Scientist: The surface in question is a helical face of a DUF1320 domain-containing protein from Desulfuromonadales, along with a neighbouring loop. A minibinder covers it with two helices.

Target sequence: MPYSQLADIQERIPEDILLQLTDDADTGSVDEAKVTAAITRGDSEIDAWCGGRYSVPFATVPPIIAELSADLATYYLYSRRQEIIPESRSDRYKANQALLKAISAGQVQLPGAASAKTGATRIEVTSNDRLFNRGSLKGGF

Starting binder: DRILIYLAEFARRLVRKSKGNENLQLFVIEMLEWLARMLRKKGWEEAARMAERIARVHKRNPEDFERLDRMFEELIRMIEEAVEEEEEHHHH

Predicted structure:
Amino acid sequence: MPYSQLADIQERIPEDILLQLTDDADTGSVDEAKVTAAITRGDSEIDAWCGGRYSVPFATVPPIIAELSADLATYYLYSRRQEIIPESRSDRYKANQALLKAISAGQVQLPGAASAKTGATRIEVTSNDRLFNRGSLKGGF
Amino acid sequence: DRILIYLAEFARRLVRKSKGNENLQLFVIEMLEWLARMLRKKGWEEAARMAERIARVHKRNPEDFERLDRMFEELIRMIEEAVEEEEEHHHH
């Protein structure tokens, strides 16, 4: 199940640009298969980051994951035509990766997402352990 | 670093989407607190305090979109100015 949809991409990319980025066959229409491929690529990247802490693929897509999926797909669509990619798109991609890295490391939690099943037990006997996972953040890179 | 600008913008987009979604509201708060810690490590104390203030307003009044949006605009401006000053010291 994809984490985002074409409509989410259309909110991010003007239609004339989306046509330029996808219409390899010069049909005059946005090639939805290219959009789906970009979403799939971004979703695989999300799964790779999150899979150590969370059950992936997400059975119920958290709205934050849907946002990340659409942002990543947008980047991958622009990367199809590097000569027209704005520099700010590369910076947004790096920000998305920083957030995914923080989620992967437990520095920012996905409330309501299922924990990864291997080694993960939802035991609430020691409720204070969750605070320590948040307190060790390093923002430098 | 422009990454911090885009993380603030990402959090701003989530505020309206968090209407009626308690888990997303909690995520926004945690993300803003994480952002504040990174801003503080950069020495950008005023921006860090603004991010923390936004988290508190969002927790109390998650649908006060006009106030939250104005506060995010101020936060983003603070970060943009700090990034520009840092870049001027390392670039001519």

Colleague: Every structure here is computed, and every gain, loss or tie is an estimate rather than a measurement. Each mutant is built on the incumbent, the best design so far, and compared with it.

Scientist: Binder K17, in helix 1, packs against target E67 and forms a salt bridge with it. Is K17N predicted to raise, lower or preserve binding?

Colleague: Lower it. Asparagine only grazes E67, although binder L14 picks up target I64. A short, neutral side chain probably cannot replace the charge pair.

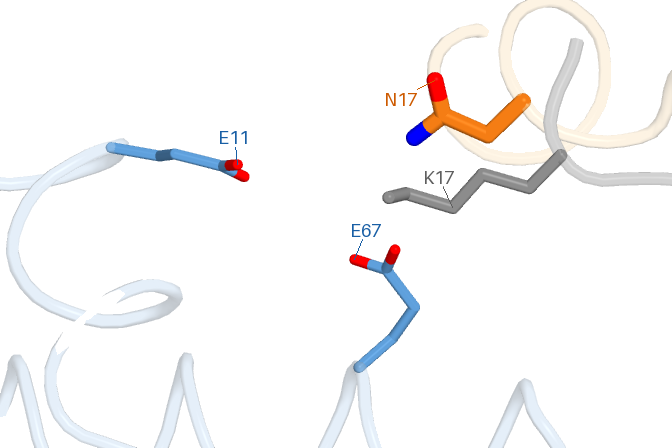
K17N near target E11 and E67, with the old side chain gray, the new one orange and target residues blue. These views use one predicted model apiece and draw its polar contacts as dashes; the text counts only contacts that most of the models share.

Scientist: Binder K41, in helix 2, has no lasting target contact. Does K41G favour binding or disfavour it?

Colleague: Neither, the predictions suggest. Glycine makes no steady contact either, so the incumbent stays.

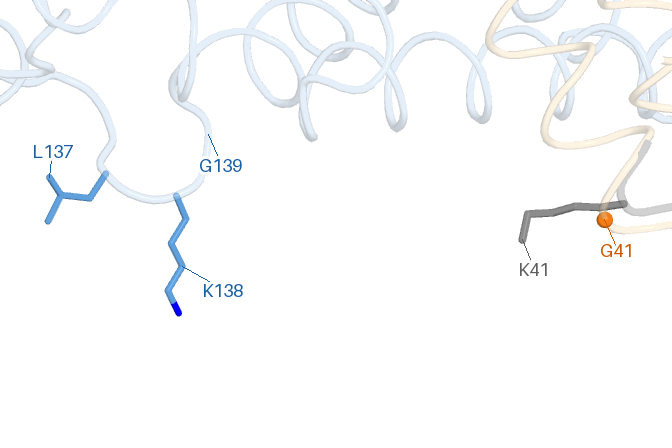
K41G with target L137, K138 and G139.

Scientist: Binder R13 pairs with target E67 and D71 beside the like-charged R12, and binder M31 rests on target L99. Evaluate R13M+M31Q+K41N: better binder, worse or equivalent?

Colleague: A far worse binder, as modelled, with no reliable pose. Removing salt bridges and making a hydrophobic contact polar could both hurt, but their effects cannot be separated.

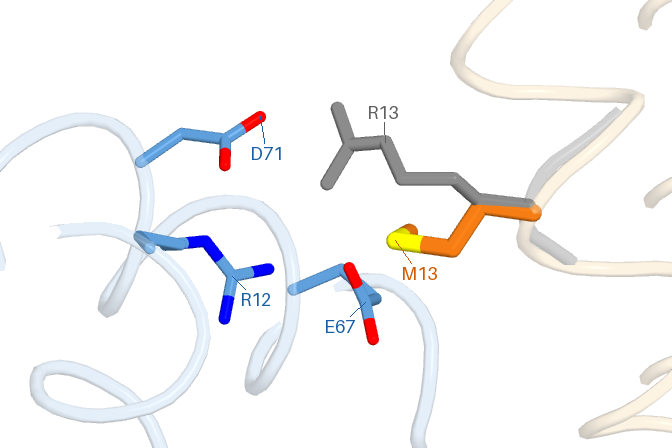
R13M laid onto the earlier pose, with target R12, E67 and D71.

Scientist: Binder F10 touches target I64, E67, L68 and L99. Binder F27 touches I64, L99, V108, L110 and P111, while binder R37 brushes Q107. What does F10T+F27M+R37L do to binding?

Colleague: It lowers predicted binding sharply, and the binder cannot be placed with confidence. Two aromatic rings leave the hydrophobic patch together, though no single substitution can be blamed.

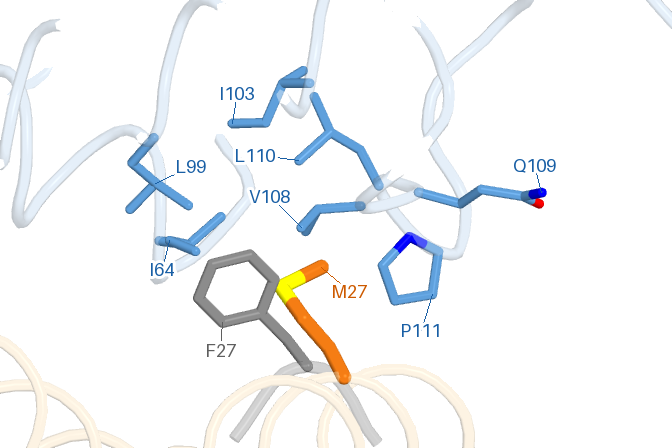
F27M with target I64, L99, V108 and P111.

Scientist: Back to binder K41, which has no steady partner. Does K41Q favour binding?

Colleague: It is predicted to be neutral. Glutamine finds no partner either, so this position seems to lie outside the working interface.

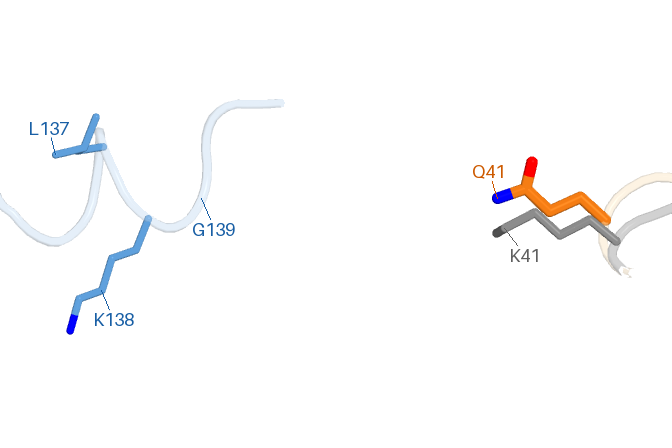
K41Q with target L137, K138 and G139.

Scientist: Binder L7, in helix 1, sits on target A95. Is L7M better, worse or equivalent?

Colleague: Far worse, by prediction. Methionine keeps A95 and adds A98, so the contacts don't explain the drop. Leucine's branched shape may matter.

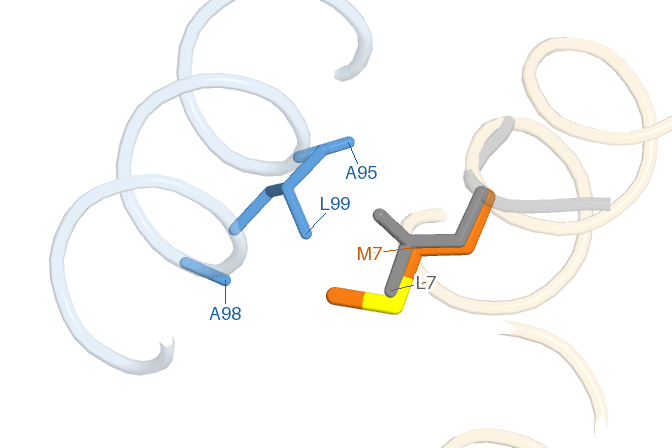
L7M with target A95, A98 and L99.

Scientist: Does L7N, at that same contact with target A95, raise, lower or preserve binding?

Colleague: It greatly lowers expected binding and leaves no trustworthy pose. With both a polar and a longer nonpolar replacement losing, the site seems to need leucine's shape as well as its hydrophobicity.

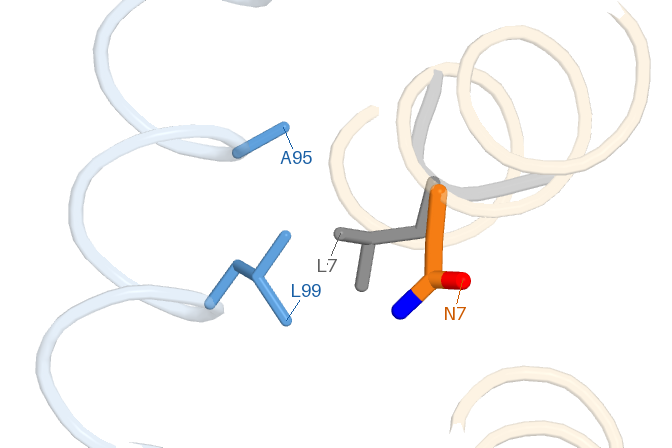
L7N laid onto the earlier pose, with target A95 and L99.

Scientist: Binder F27, in helix 2, lies between target I64, L99 and the loop around P111. Does F27Y favour binding or disfavour it?

Colleague: Strongly disfavours it in the predictions, and no dependable pose emerges. The added hydroxyl may find neither room nor a partner.

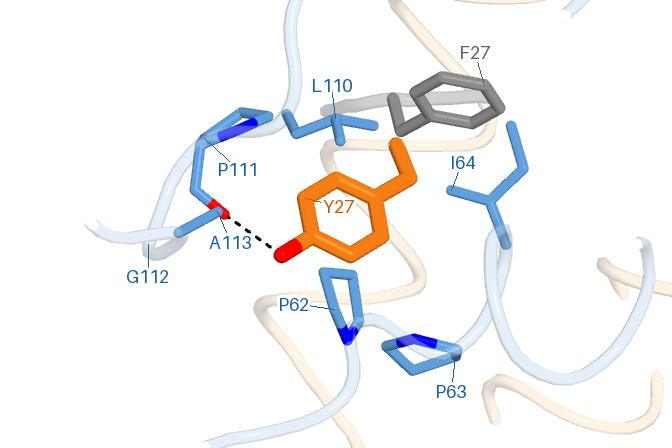
F27Y with target P63, I64, L110 and P111.

Scientist: Now evaluate F27A, which replaces that same ring against the target's helices and loop.

Colleague: A better binder, as computed, and the new incumbent. Alanine just skims target V108, Q109 and P111. Binder L14 gains I64 and binder W34 gains Q107, while binder K17 stops packing on E67. Perhaps the ring crowded this spot, which would also fit the tyrosine result.

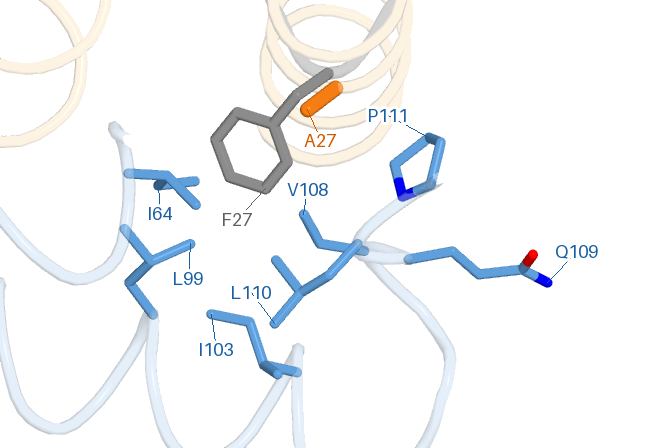
F27A with target I64, L99, V108 and P111.

Scientist: Binder R2 now grazes target D91, binder Y6 lies on D91 and R92, and binder F10 covers I64, E67, L68 and L99. How does R2E+Y6I+F10W affect binding?

Colleague: Lowers it, according to the predictions. Glutamate has no steady contact, and isoleucine keeps only D91. Tryptophan trades I64 and E67 for R92, A95 and N96. Binder R13 loses its E67 bridge, though binder K17 gains one to E11. The larger ring may disturb the fit, but it isn't tested alone.

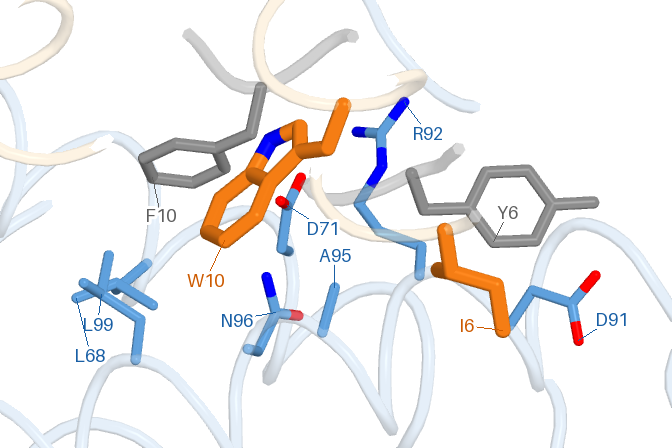
F10W and Y6I with target L68, D91, R92 and N96.

Scientist: Binder N21, in the loop between the helices, brushes target P63. Is N21D favoured or disfavoured?

Colleague: Neither, in the modelling. Aspartate meets P63 just as lightly, and proline offers it no charge to pair with. The incumbent stands.

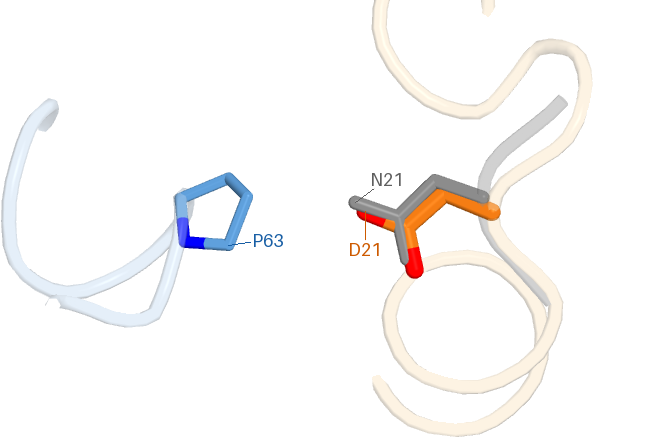
N21D with target P63.

Scientist: Binder K17 bridges to target E67 near R12, binder L24 rests on P63, and binder E30 packs on Q109 and hydrogen-bonds to its backbone. Evaluate K17R+L24G+E30S.

Colleague: A better predicted binder, so all three carry forward. Arginine bridges to both D8 and E67, glycine hardly meets P63, and serine keeps the backbone bond while adding V108. Binder L14 and N21 settle onto P63, and binder R37 bonds to the Q107 backbone. Smaller side chains may allow a closer approach, but the credit belongs to the set.

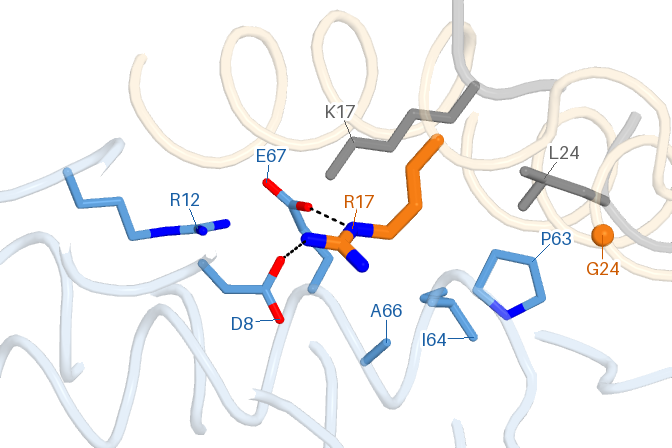
K17R and L24G with target D8, R12, P63 and E67.

Scientist: Binder R17 now pairs with target D8 and E67. Does R17K raise, lower or preserve binding?

Colleague: Preserves it, as predicted. Lysine pairs with target E11 instead, so either long, positive side chain seems to serve, and arginine alone is unlikely to explain the previous gain. The incumbent keeps R17.

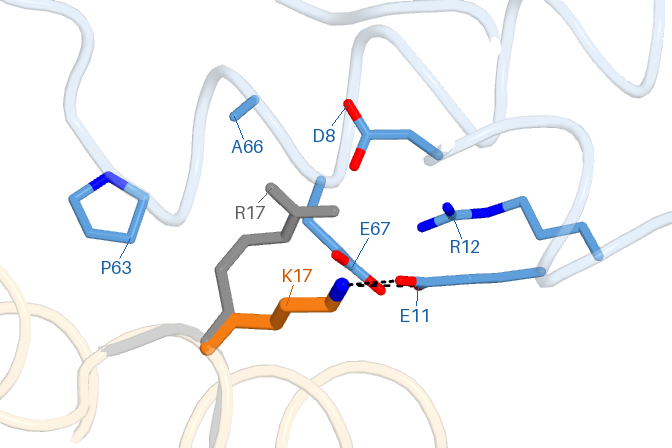
R17K with target D8, E11 and E67.

Scientist: Binder F10 contacts target I64, E67, L68, D71 and L99. Does F10Y favour binding?

Colleague: The predictions disfavour it. Tyrosine hydrogen-bonds to D71 and the backbone of E67 and L68, but gives up I64, and binder L14 moves from P63 to E67. The new bonds may not repay the cost of burying a hydroxyl.

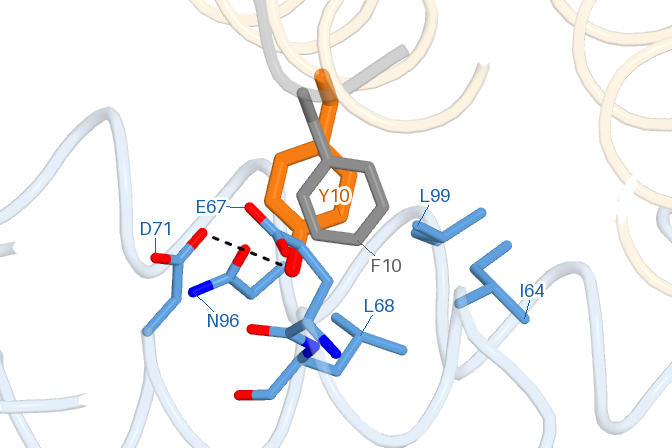
F10Y with target I64, E67, L68 and D71.

Scientist: Binder Y6 lies on target D91 and R92, binder N21 on P63, and binder M31 on L99. Is Y6D+N21D+M31F better, worse or equivalent?

Colleague: Computed to be about equivalent, and not kept. D6 still touches R92 but sits near the like-charged D91, D21 keeps P63, and F31 adds V108. Binder E9 loses its R92 bridge and binder S30 loses V108. Gains and losses may cancel.

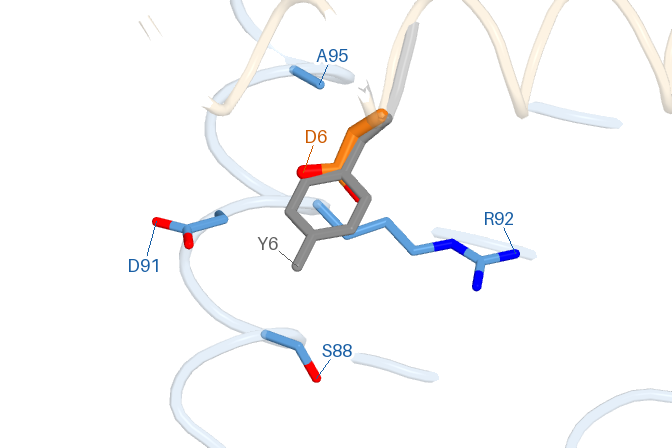
Y6D with target S88, D91, R92 and A95.

Scientist: Binder F10 sits among target I64, L68 and L99, binder L14 on P63 and I64, and binder N23 on P111. What does F10N+L14V+N23Y do to binding?

Colleague: Lowers it in the modelling. N10 exchanges the ring's packing for a hydrogen bond to N96, V14 adds E67, and Y23 adds G112. Binder R37 loses its Q107 bond. The missing ring is a plausible cause, though not an isolated one.

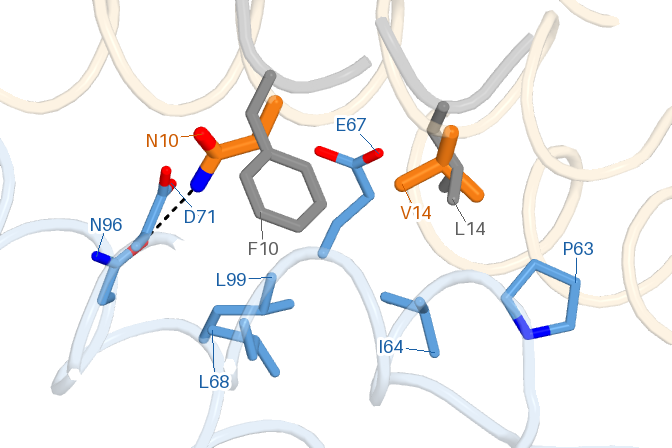
F10N and L14V with target P63, I64, L68 and N96.

Scientist: Take binder Y6 on target D91 and R92, F10 on the hydrophobic patch, and R17 paired with D8 and E67. Does Y6L+F10E+R17K favour binding or disfavour it?

Colleague: Heavily disfavours it, by prediction. The binder shifts, putting L6 on target P111, E10 on Q109 and K17 faintly against Q107. R17K was neutral alone, so suspicion falls on the other two, particularly a negative charge facing nonpolar residues and the acidic E67 and D71.

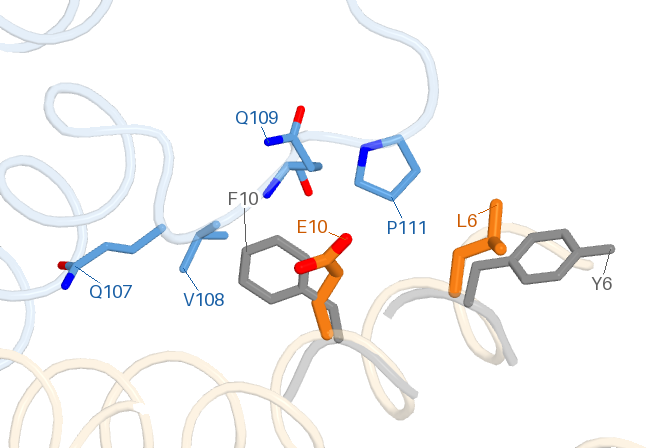
F10E and Y6L with target Q107, V108, Q109 and P111, the old binder laid onto the new pose.

Scientist: Which design is best overall?

Colleague: The one carrying K17R+L24G+F27A+E30S. It is predicted to bind far better than the start, with a confidently modelled interface.

Final binder: DRILIYLAEFARRLVRRSKGNENGQLAVISMLEWLARMLRKKGWEEAARMAERIARVHKRNPEDFERLDRMFEELIRMIEEAVEEEEEHHHH

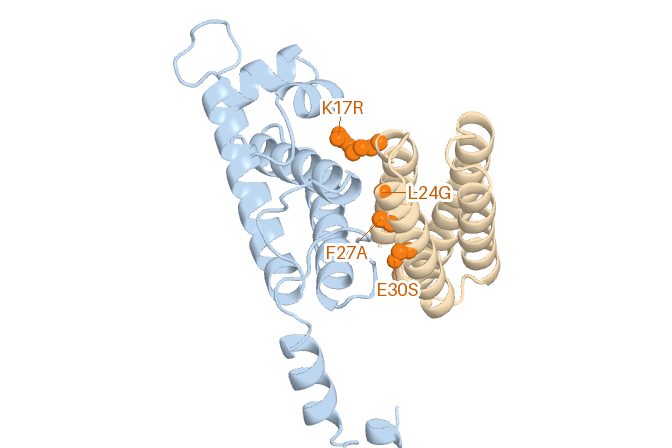
The final complex, with the target pale blue, the binder pale orange and side chains that differ from the start as orange spheres.

Scientist: What does this target want from a binder?

Colleague: The predictions favour a closely fitted hydrophobic centre: binder F10 against target I64, L68 and L99, and binder L7 on A95. Binder L14 on P63 and I64, and binder M31 and W34 around L99, extend it, though they are not tested singly. Beside that centre, the target's acidic residues suit long, positive side chains, with binder R13 meeting E67 and D71 and either arginine or lysine at binder position 17.

On helix 2, the predictions favour alanine at 27 and, as part of a set, glycine at 24 and serine at 30, with binder S30 and R37 bonding to the target loop's backbone. Binder positions 21 and 41 tolerate the changes tried. Avoid tyrosine at 27, a short neutral residue at 17, and replacing L7 or F10, since every mutant that does so is predicted to bind worse, even when it adds contacts.